# A nanobody against a bacterial cupin: review of interface mutations

The surface this nanobody covers is a patch of strands and neighbouring loops on a bacterial cupin type-2 domain-containing protein, together with the C-terminal end of the target chain. It mixes nonpolar side chains, charged groups and accessible backbone.

Target sequence: MATAELVRWDTVPLETVNPMMQRRIITGELMTLARIWFKDGFLVPRHSHHNEQITQVVAGVMRFSFGADGADVRDVGPGEVVVIPANLPHEALCIGDVEEIDMWAPRRDDWLNKSDTYLRG

Starting nanobody: EVQLLESGGGEVQPGGSLRLSCAASGFTYSVLFESWYRQAPGKQREWVSTIAGLDRTNYAESVKGRFTISRDNAKNTLYLQMSSLRAEDTAVYYCARFIVVPGSSDGYYAKNVWGQGTLVTVKP

Computed backbone of the complex, before any changes:
């Protein structure tokens, strides 16, 4: 019998993915929710995934470049939300230290399995 | 494939200064950021400093204000200017490039390329 699960963010492990990126991840059956911190100047390299993504910027600015040619450029700042369709290629440059809240559906199995090689090296 | 070679290590008195260099040679894909790390005997390798896009720099709290990372893209060389050195700065210092390589299902993957290290010894 499935039950609700209450989670406090401060009990979720803080993972240092690389020197420019930290995250805390909660994974449900269908979705992933993350709080992510980036250092100023980090470029999240161009990638895509089958998951739909919703990103809320809490602090700093994320400069997204969308599409195969990267021509659709949007700056997403505090209080703004971007919805990224499944399989849309994107990269993001951090302008200032960035805090964001991200969610994906279906869940990010590559993050659960630590197979997110575009970030870890 | 890119190769990294550190130089400039040596023995120094407390309060002294050293400049480390990291020369890169060979082919490299896009560089996301360049970093210095250090490893003291019996300890885990620890991050020291990173220079990233738009020449933004970041430092570990333990070195902030004493160390300056920089690079010369024309010479393909990364630097670490160290000043006000302390005994706890004694370590082997490594440079690293975090690069993006084609070949993942997402189009690219990232990896670190490491140098061989250069020893810095700060006398007690």
């Amino acid at each position: 019998m499935a039950t609700a699960e209450l989670v406090r963010w401060d009990t979720v492990p803080l993972e240092t993915v690389n020197p420019m990126m930290q995250r805390r991840i909660i994974t449900g059956e269908l979705m992933t929710l993350a709080r992510i911190w980036f250092k100023d100047g980090f470029l999240v390299p161009r990638h895509s995934h089958h998951n739909e993504q919703i990103t809320q910027v809490v602090a700093g600015v994320m400069r997204f470049s969308f599409g195969a040619d990267g021509a659709d450029v949007r700056d997403v700042g505090p209080g703004e939300v971007v919805v990224i369709p499944a399989n849309l290629p994107h990269e993001a440059l951090c302008i200032g230290d960035v805090e964001e809240i991200d969610m994906w559906a279906p869940r990010r199995d590559d993050w659960l399995n630590k197979s997110d090689t575009y970030l870890r090296g | 494939e890119v190769q990294l070679l550190e130089s400039g290590g040596g023995e120094v008195q407390p309060g002294g200064s050293l400049r480390l260099s990291c020369a890169a040679s060979g082919f490299t894909y896009s560089v996301l950021f360049e970093s210095w790390y250090r490893q003291a005997p019996g300890k885990q390798r620890e991050w020291v400093s990173t220079i990233a896009g738009l020449d933004r720099t970041n430092y570990a709290e333990s070195v902030k204000g004493r160390f300056t990372i920089s690079r010369d893209n024309a010479k393909n060389t990364l630097y670490l200017q160290m000043s006000s050195l302390r005994a706890e700065d004694t370590a082997v210092y490594y440079c690293a490039r975090f690069i993006v390589v084609p070949g993942s299902s997402d189009g690219y993957y990232a990896k670190n390329v490491w140098g061989q290290g250069t020893l810095v010894t700060v006398k007690p």

All structures and binding effects described here come from prediction, and none has been measured. Residues are numbered sequentially along each chain, not by an antibody scheme.

At the start, the binder's CDR1 lies against target Asn18 to Met20, Phe42, Leu43 and Pro45. CDR2 meets target Met20 and Lys39 to Gly41, while CDR3 reaches Pro45 and the C-terminal stretch. Each trial mutates the baseline, meaning the best design so far, and is compared with it.

## Trial 1: Leu32His

Binder Leu32, in CDR1, rests against target Leu43 and Pro45. Introducing Leu32His is predicted to lower binding sharply, and the starting design remains the baseline. The variant has no reliable placement on the target, so its contacts cannot be read. A polar imidazole is probably a poor substitute for leucine against these nonpolar side chains.

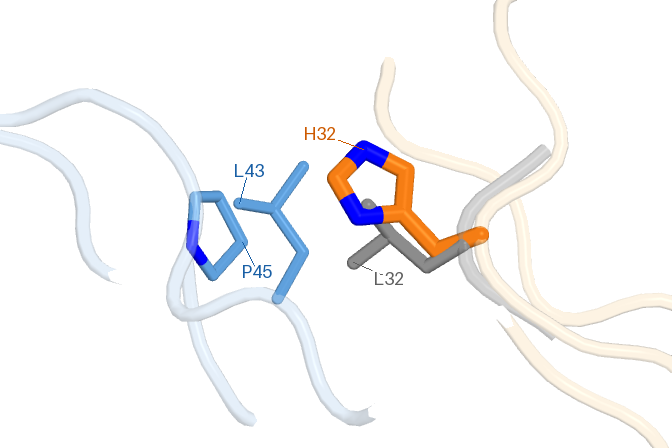
Leu32His, with the old side chain in gray, the new one in orange, and target Leu43 and Pro45 in blue. These views use one predicted model apiece and draw its polar contacts as dashes; the description keeps to bonds found in a majority of the models.

## Trial 2: Asn58Ser

In CDR2, binder Asn58 touches target Lys39. Computed against the baseline, Asn58Ser is strongly negative for binding and is dropped. No dependable bound arrangement emerges. Serine is also polar, but it may be too short to maintain the contact with the lysine.

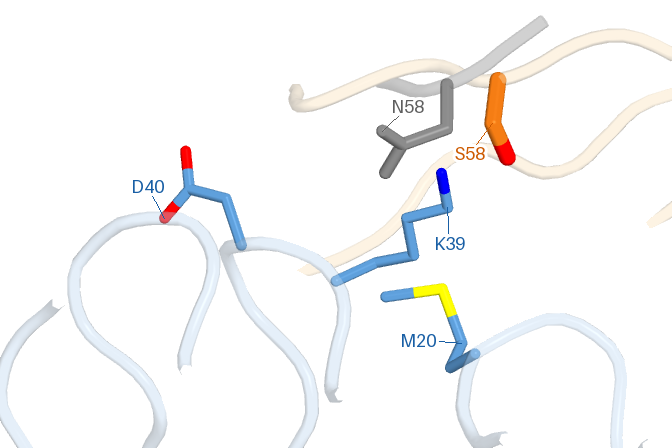
Asn58Ser beside target Met20, Lys39 and Asp40.

## Trial 3: Arg56Asn

Arg56 of the binder's CDR2 lies over target Asp40 and Gly41 and forms a salt bridge with the aspartate. Predicted binding with Arg56Asn worsens greatly, so arginine stays. The modelled complex is uncertain, but a short, neutral amide cannot replace the charge pair, which is the likely cost.

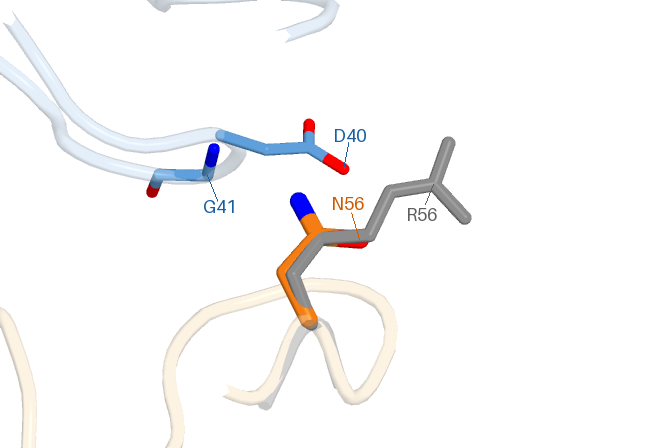
Arg56Asn, with the variant laid onto the earlier design's pose near target Asp40 and Gly41.

## Trial 4: Ser30Arg

Binder Ser30, in CDR1, has no consistent contact with the target. With Ser30Arg introduced, the predicted affinity rises, and this variant becomes the baseline. Arg30 forms a salt bridge with target Glu91. Its length and positive charge appear to engage a carboxylate that serine leaves unused.

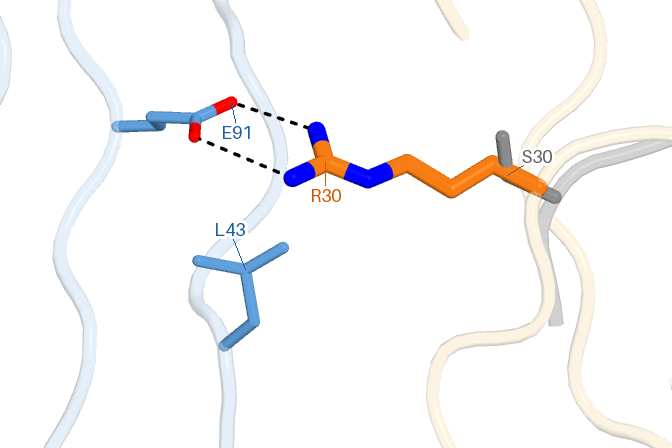
Ser30Arg with target Leu43 and Glu91.

## Trial 5: Arg56Thr

On the baseline carrying Arg30, threonine replaces the CDR2 arginine that pairs with target Asp40 and touches Gly41. Introducing Arg56Thr is expected to weaken binding severely, and it is not kept. The binder cannot be placed with confidence. Like asparagine, threonine can form hydrogen bonds, but it lacks the reach and charge that seem to matter here.

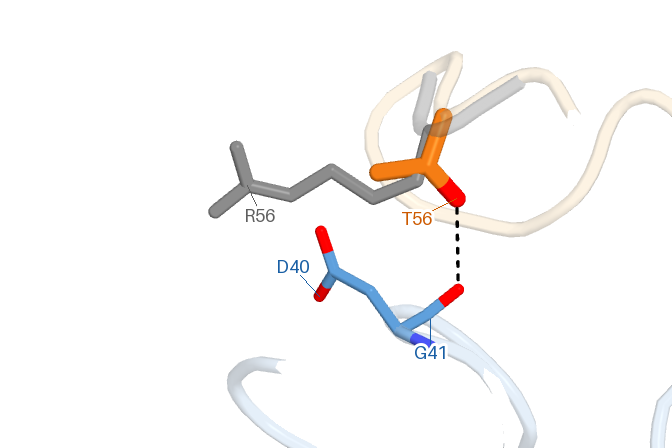
Arg56Thr next to target Asp40 and Gly41.

## Trial 6: Thr50Ala/Ala52Tyr

Binder Thr50 and Ala52, both in CDR2, sit against target Met20, and Ala52 also meets Gly41. Relative to the baseline, the computed effect of Thr50Ala/Ala52Tyr on binding is heavily negative, and neither mutation is retained. There is no trustworthy pose to inspect. Trimming the threonine may remove packing, and tyrosine may crowd the interface, but this trial cannot separate the effects.

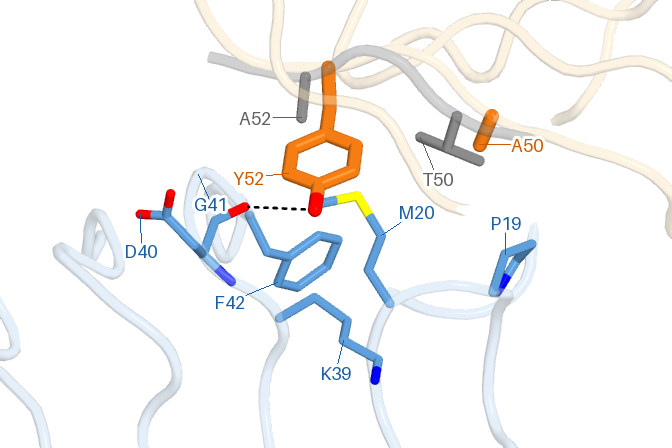
Thr50Ala/Ala52Tyr among target Pro19, Met20 and Lys39 to Phe42.

## Trial 7: Arg56Tyr

A large aromatic side chain takes the place of binder Arg56, the salt-bridge partner of target Asp40. Modelled binding with Arg56Tyr is much worse, and the baseline is unchanged. The variant finds no convincing position on the target. Bulk and a hydroxyl group apparently do not compensate for the missing positive charge.

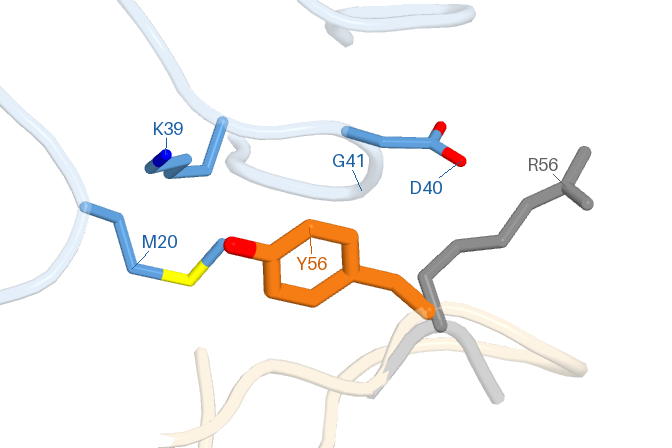
Arg56Tyr superimposed on the earlier design's pose, with target Asp40 and Gly41.

## Trial 8: Phe33Tyr

Binder Phe33, in CDR1, nestles among target Asn18, Pro19, Met20 and Phe42. With Phe33Tyr introduced, the computed affinity holds about steady, and the baseline keeps phenylalanine. Tyr33 still contacts Met20 and Phe42, though no longer Asn18 or Pro19. An aromatic ring against the methionine and phenylalanine may be the main requirement, with the hydroxyl adding no net benefit.

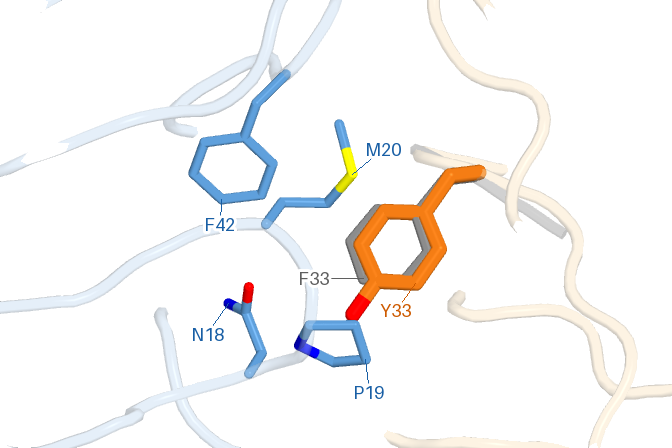
Phe33Tyr among target Asn18, Pro19, Met20 and Phe42.

## Trial 9: Asn58Tyr

Binder Asn58 is the CDR2 residue that leans on target Lys39. Introducing Asn58Tyr is predicted to lower binding by a wide margin, so asparagine stays. Tyr58 touches target Met20 and Lys39 and hydrogen bonds to the backbone of Asp40. These contacts look favorable and do not explain the loss, although accommodating so large a ring may carry a cost.

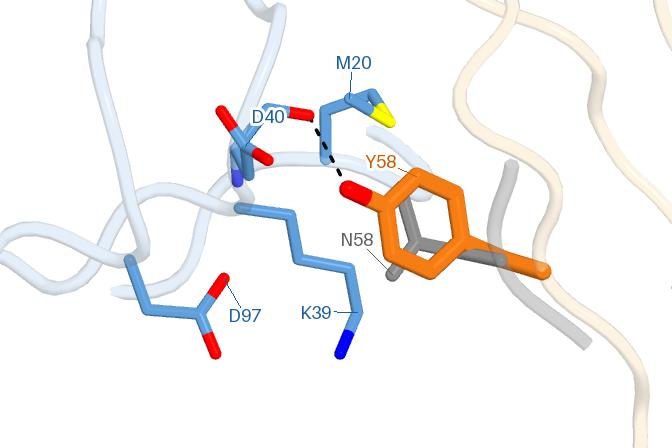
Asn58Tyr with target Met20, Lys39, Asp40 and Asp97.

## Trial 10: Gly53Ile

Gly53 in the binder's CDR2 makes a main-chain hydrogen bond with the backbone of target Gly41. Computed against the baseline, Gly53Ile is positive for binding and is carried forward with Arg30. The hydrogen bond is no longer seen, but Ile53 lies against target Leu43 and Leu93. Covering nonpolar strand surface that glycine cannot reach probably outweighs that loss.

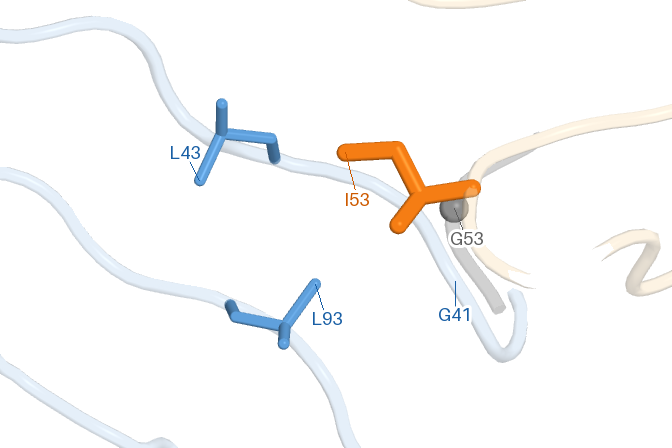
Gly53Ile beside target Gly41, Leu43 and Leu93.

## Trial 11: Phe98Asn

Binder Phe98, in CDR3, contacts Arg120 and Gly121 at the end of the target chain. Predicted binding with Phe98Asn holds at about the same level, and the mutation is not adopted. Asn98 only grazes those residues. The ring's packing here seems to contribute little, perhaps because chain ends tend to be mobile.

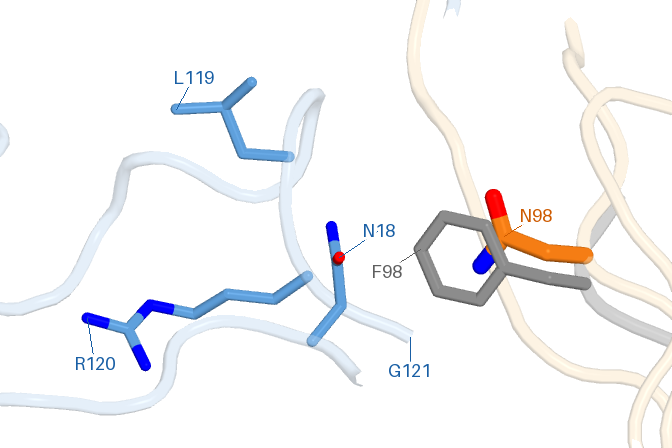
Phe98Asn near target Asn18, Leu119, Arg120 and Gly121.

## Trial 12: Asp106Leu

Asp106 in the binder's CDR3 makes only glancing contact with target Ser48. With Asp106Leu in place, the modelled affinity is essentially unchanged, and aspartate remains. Leu106 has no persistent partner on the target. Exchanging a charge for a nonpolar group presumably matters little at so peripheral a position.

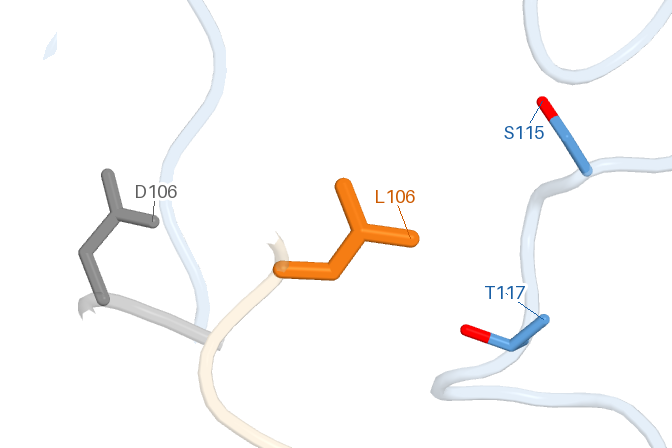
Asp106Leu, with the old binder laid onto the new pose and target Ser115 and Thr117 drawn.

## Trial 13: Phe33Ile

This mutation removes the CDR1 ring that sits among target Asn18, Pro19, Met20 and Phe42. Introducing Phe33Ile is expected to reduce binding drastically, and Phe33 is kept. The prediction yields no well-defined complex. Since tyrosine is tolerated, the site seems to need a broad, flat ring, which isoleucine cannot supply despite being hydrophobic.

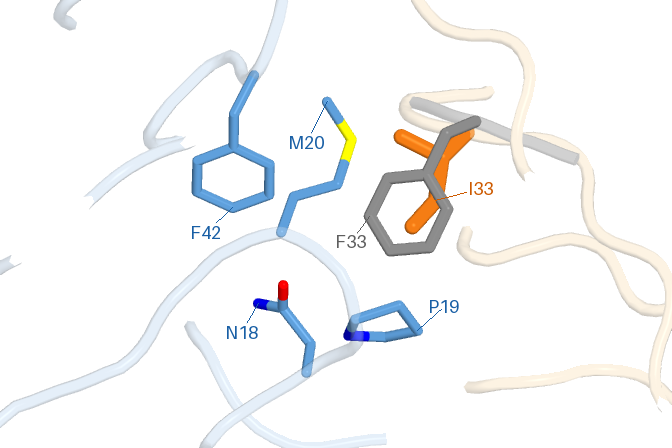
Phe33Ile with target Asn18, Pro19, Met20 and Phe42.

## Trial 14: Ala52Tyr

Binder Ala52, against target Met20 and Gly41, now changes while Thr50 is left alone. Compared with the baseline, Ala52Tyr is computed to be strongly negative for binding and is discarded. Its placement is unreliable, plausibly because tyrosine does not fit where CDR2 approaches the target so closely. This mutation could account for the loss in trial 6, and the effect of Thr50Ala alone remains unknown.

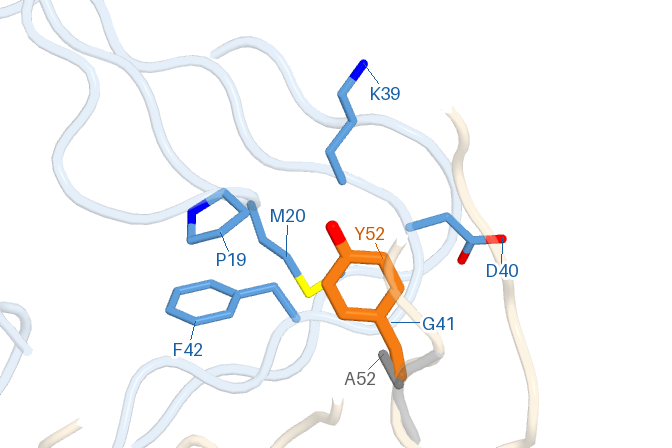
Ala52Tyr overlaid on the earlier design's pose, among target Pro19, Met20 and Lys39 to Phe42.

## Trial 15: Val101Ile

Binder Val101, in CDR3, makes no lasting contact with the target. Predicted binding with Val101Ile holds roughly level, so the baseline keeps valine. Ile101 does not engage the target either, and its extra carbon apparently has nothing to cover.

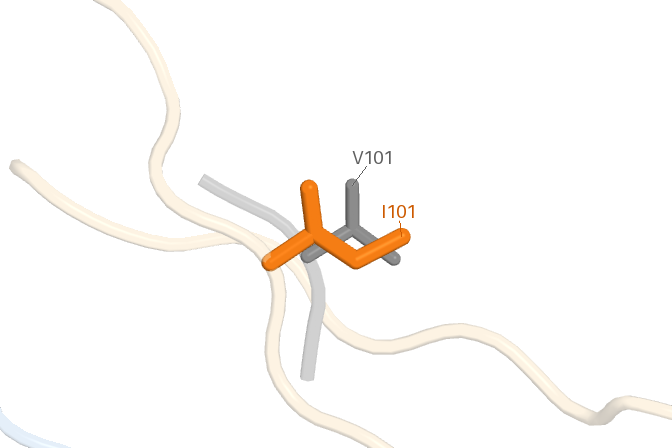
Val101Ile, with no target residue close enough to be drawn.

## Trial 16: Arg56Ile

A branched, nonpolar residue replaces binder Arg56, which covers target Asp40 and Gly41 and pairs with the aspartate's charge. With Arg56Ile introduced, the predicted affinity falls, and arginine is retained. Ile56 still rests on both residues but forms no salt bridge. Because the packing survives, this is the clearest suggestion that the charge pair itself matters.

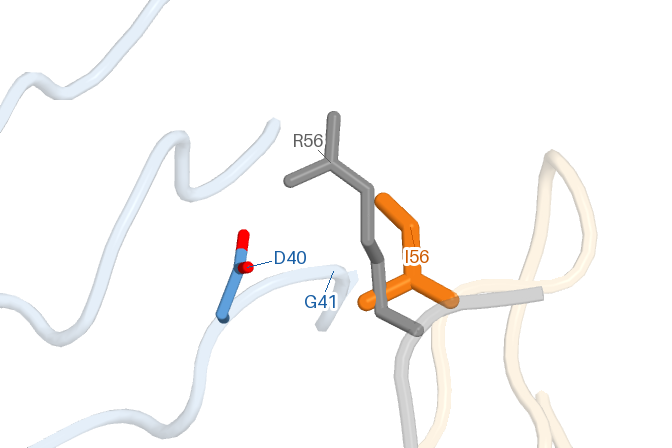
Arg56Ile against target Asp40 and Gly41.

## Trial 17: Ile53Thr/Ala110Val

In CDR2, binder Ile53 contacts target Leu43 and Leu93. In CDR3, binder Ala110 touches target Tyr118 and shares a backbone hydrogen bond with Thr117. Introducing Ile53Thr/Ala110Val is predicted to raise binding, and both mutations enter the baseline.

Thr53 gives up Leu43 but keeps Leu93, restores the main-chain bond with target Gly41, and adds a side-chain hydrogen bond to that residue's backbone. Val110 preserves the bond to Thr117 and spreads across target Tyr118, Leu119 and Arg120, while binder Phe98 loses its contact with Arg120. The gain may come from threonine's combination of hydroxyl and methyl groups, from valine's wider packing, or from both, as neither is tested alone.

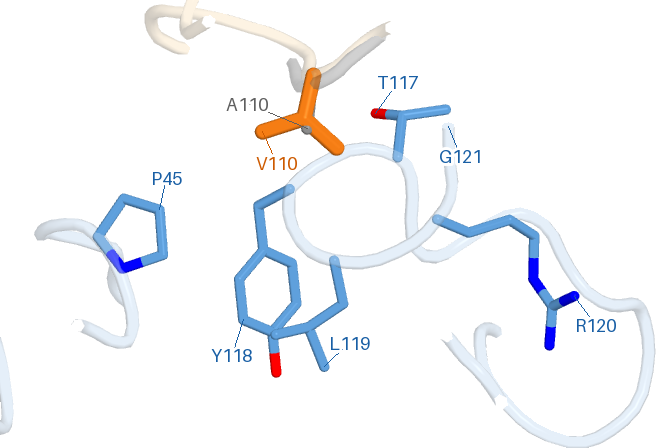
The Ala110Val mutation with target Pro45 and Thr117 to Gly121.

## Trial 18: Asn58His

Histidine replaces binder Asn58, the CDR2 contact with target Lys39. Computed against the baseline, Asn58His is positive for binding and is kept. His58 lies against target Met20, Lys39 and Asp40 and hydrogen bonds to the Asp40 backbone. Tyrosine makes similar contacts on an earlier baseline yet fares far worse, so contacts alone do not explain the difference. The smaller, more polar imidazole may simply fit with less strain.

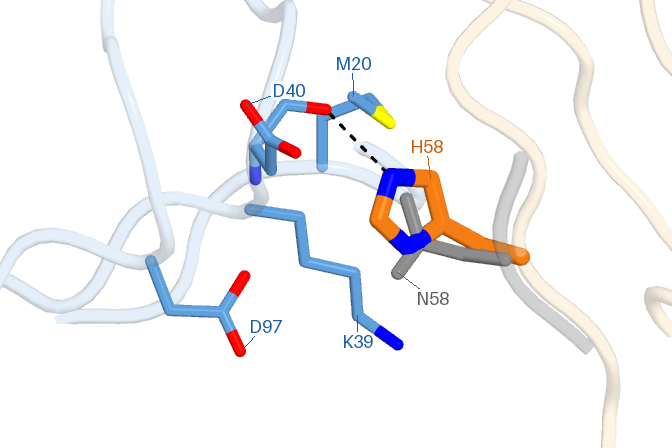
Asn58His with target Met20, Lys39, Asp40 and Asp97.

## The design with Ser30Arg/Gly53Thr/Asn58His/Ala110Val

The best design overall is the variant from trial 18. Its predicted binding is far better than that of the starting nanobody, and its interface is modelled with confidence.

Final sequence: EVQLLESGGGEVQPGGSLRLSCAASGFTYRVLFESWYRQAPGKQREWVSTIATLDRTHYAESVKGRFTISRDNAKNTLYLQMSSLRAEDTAVYYCARFIVVPGSSDGYYVKNVWGQGTLVTVKP

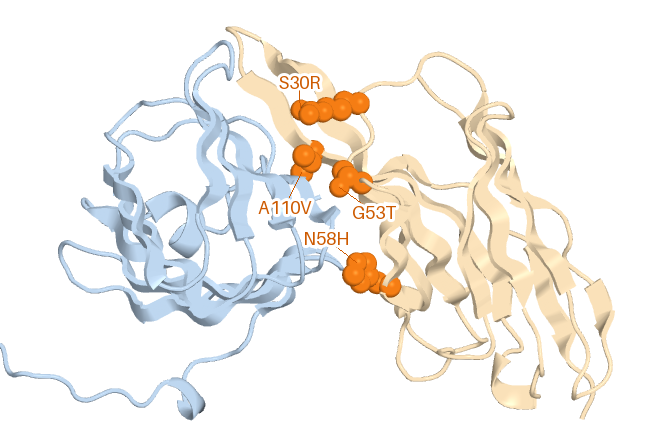
The whole final complex, with the target in pale blue, the binder in pale orange, and side chains that differ from the start as orange spheres.

## What this target wants from a binder

The predictions favor an interface built on CDR1 and CDR2, around target Met20 and the stretch from Lys39 to Pro45. Its nonpolar part calls for an aromatic ring at binder position 33, against target Met20 and Phe42, and a hydrophobic residue such as leucine at 32, against Leu43 and Pro45. Arginine is favored at binder positions 30 and 56, where it pairs with target Glu91 and Asp40, respectively.

Within CDR2, size appears to count as much as chemistry. The models prefer a small residue at 52 and histidine at 58. At 53, they favor a side chain that reaches target Leu93: isoleucine improves on glycine, and threonine, which also bonds to the target's Gly41 backbone, does better still when accompanied by Val110.

In CDR3, the final model has Val110 lying along the target's C-terminal stretch and Tyr108 hydrogen bonding to the backbone of target Pro45 and Arg46. Binder Val100, Tyr109 and framework Trp47 also make contact, but like Tyr108 they are never mutated, so their importance is untested. The substitutions tried at binder positions 98, 101 and 106 make little predicted difference.

The predictions argue against removing the charge at binder position 56, losing the ring at 33, placing histidine at 32, putting a bulky residue at 52, or using serine or tyrosine at 58.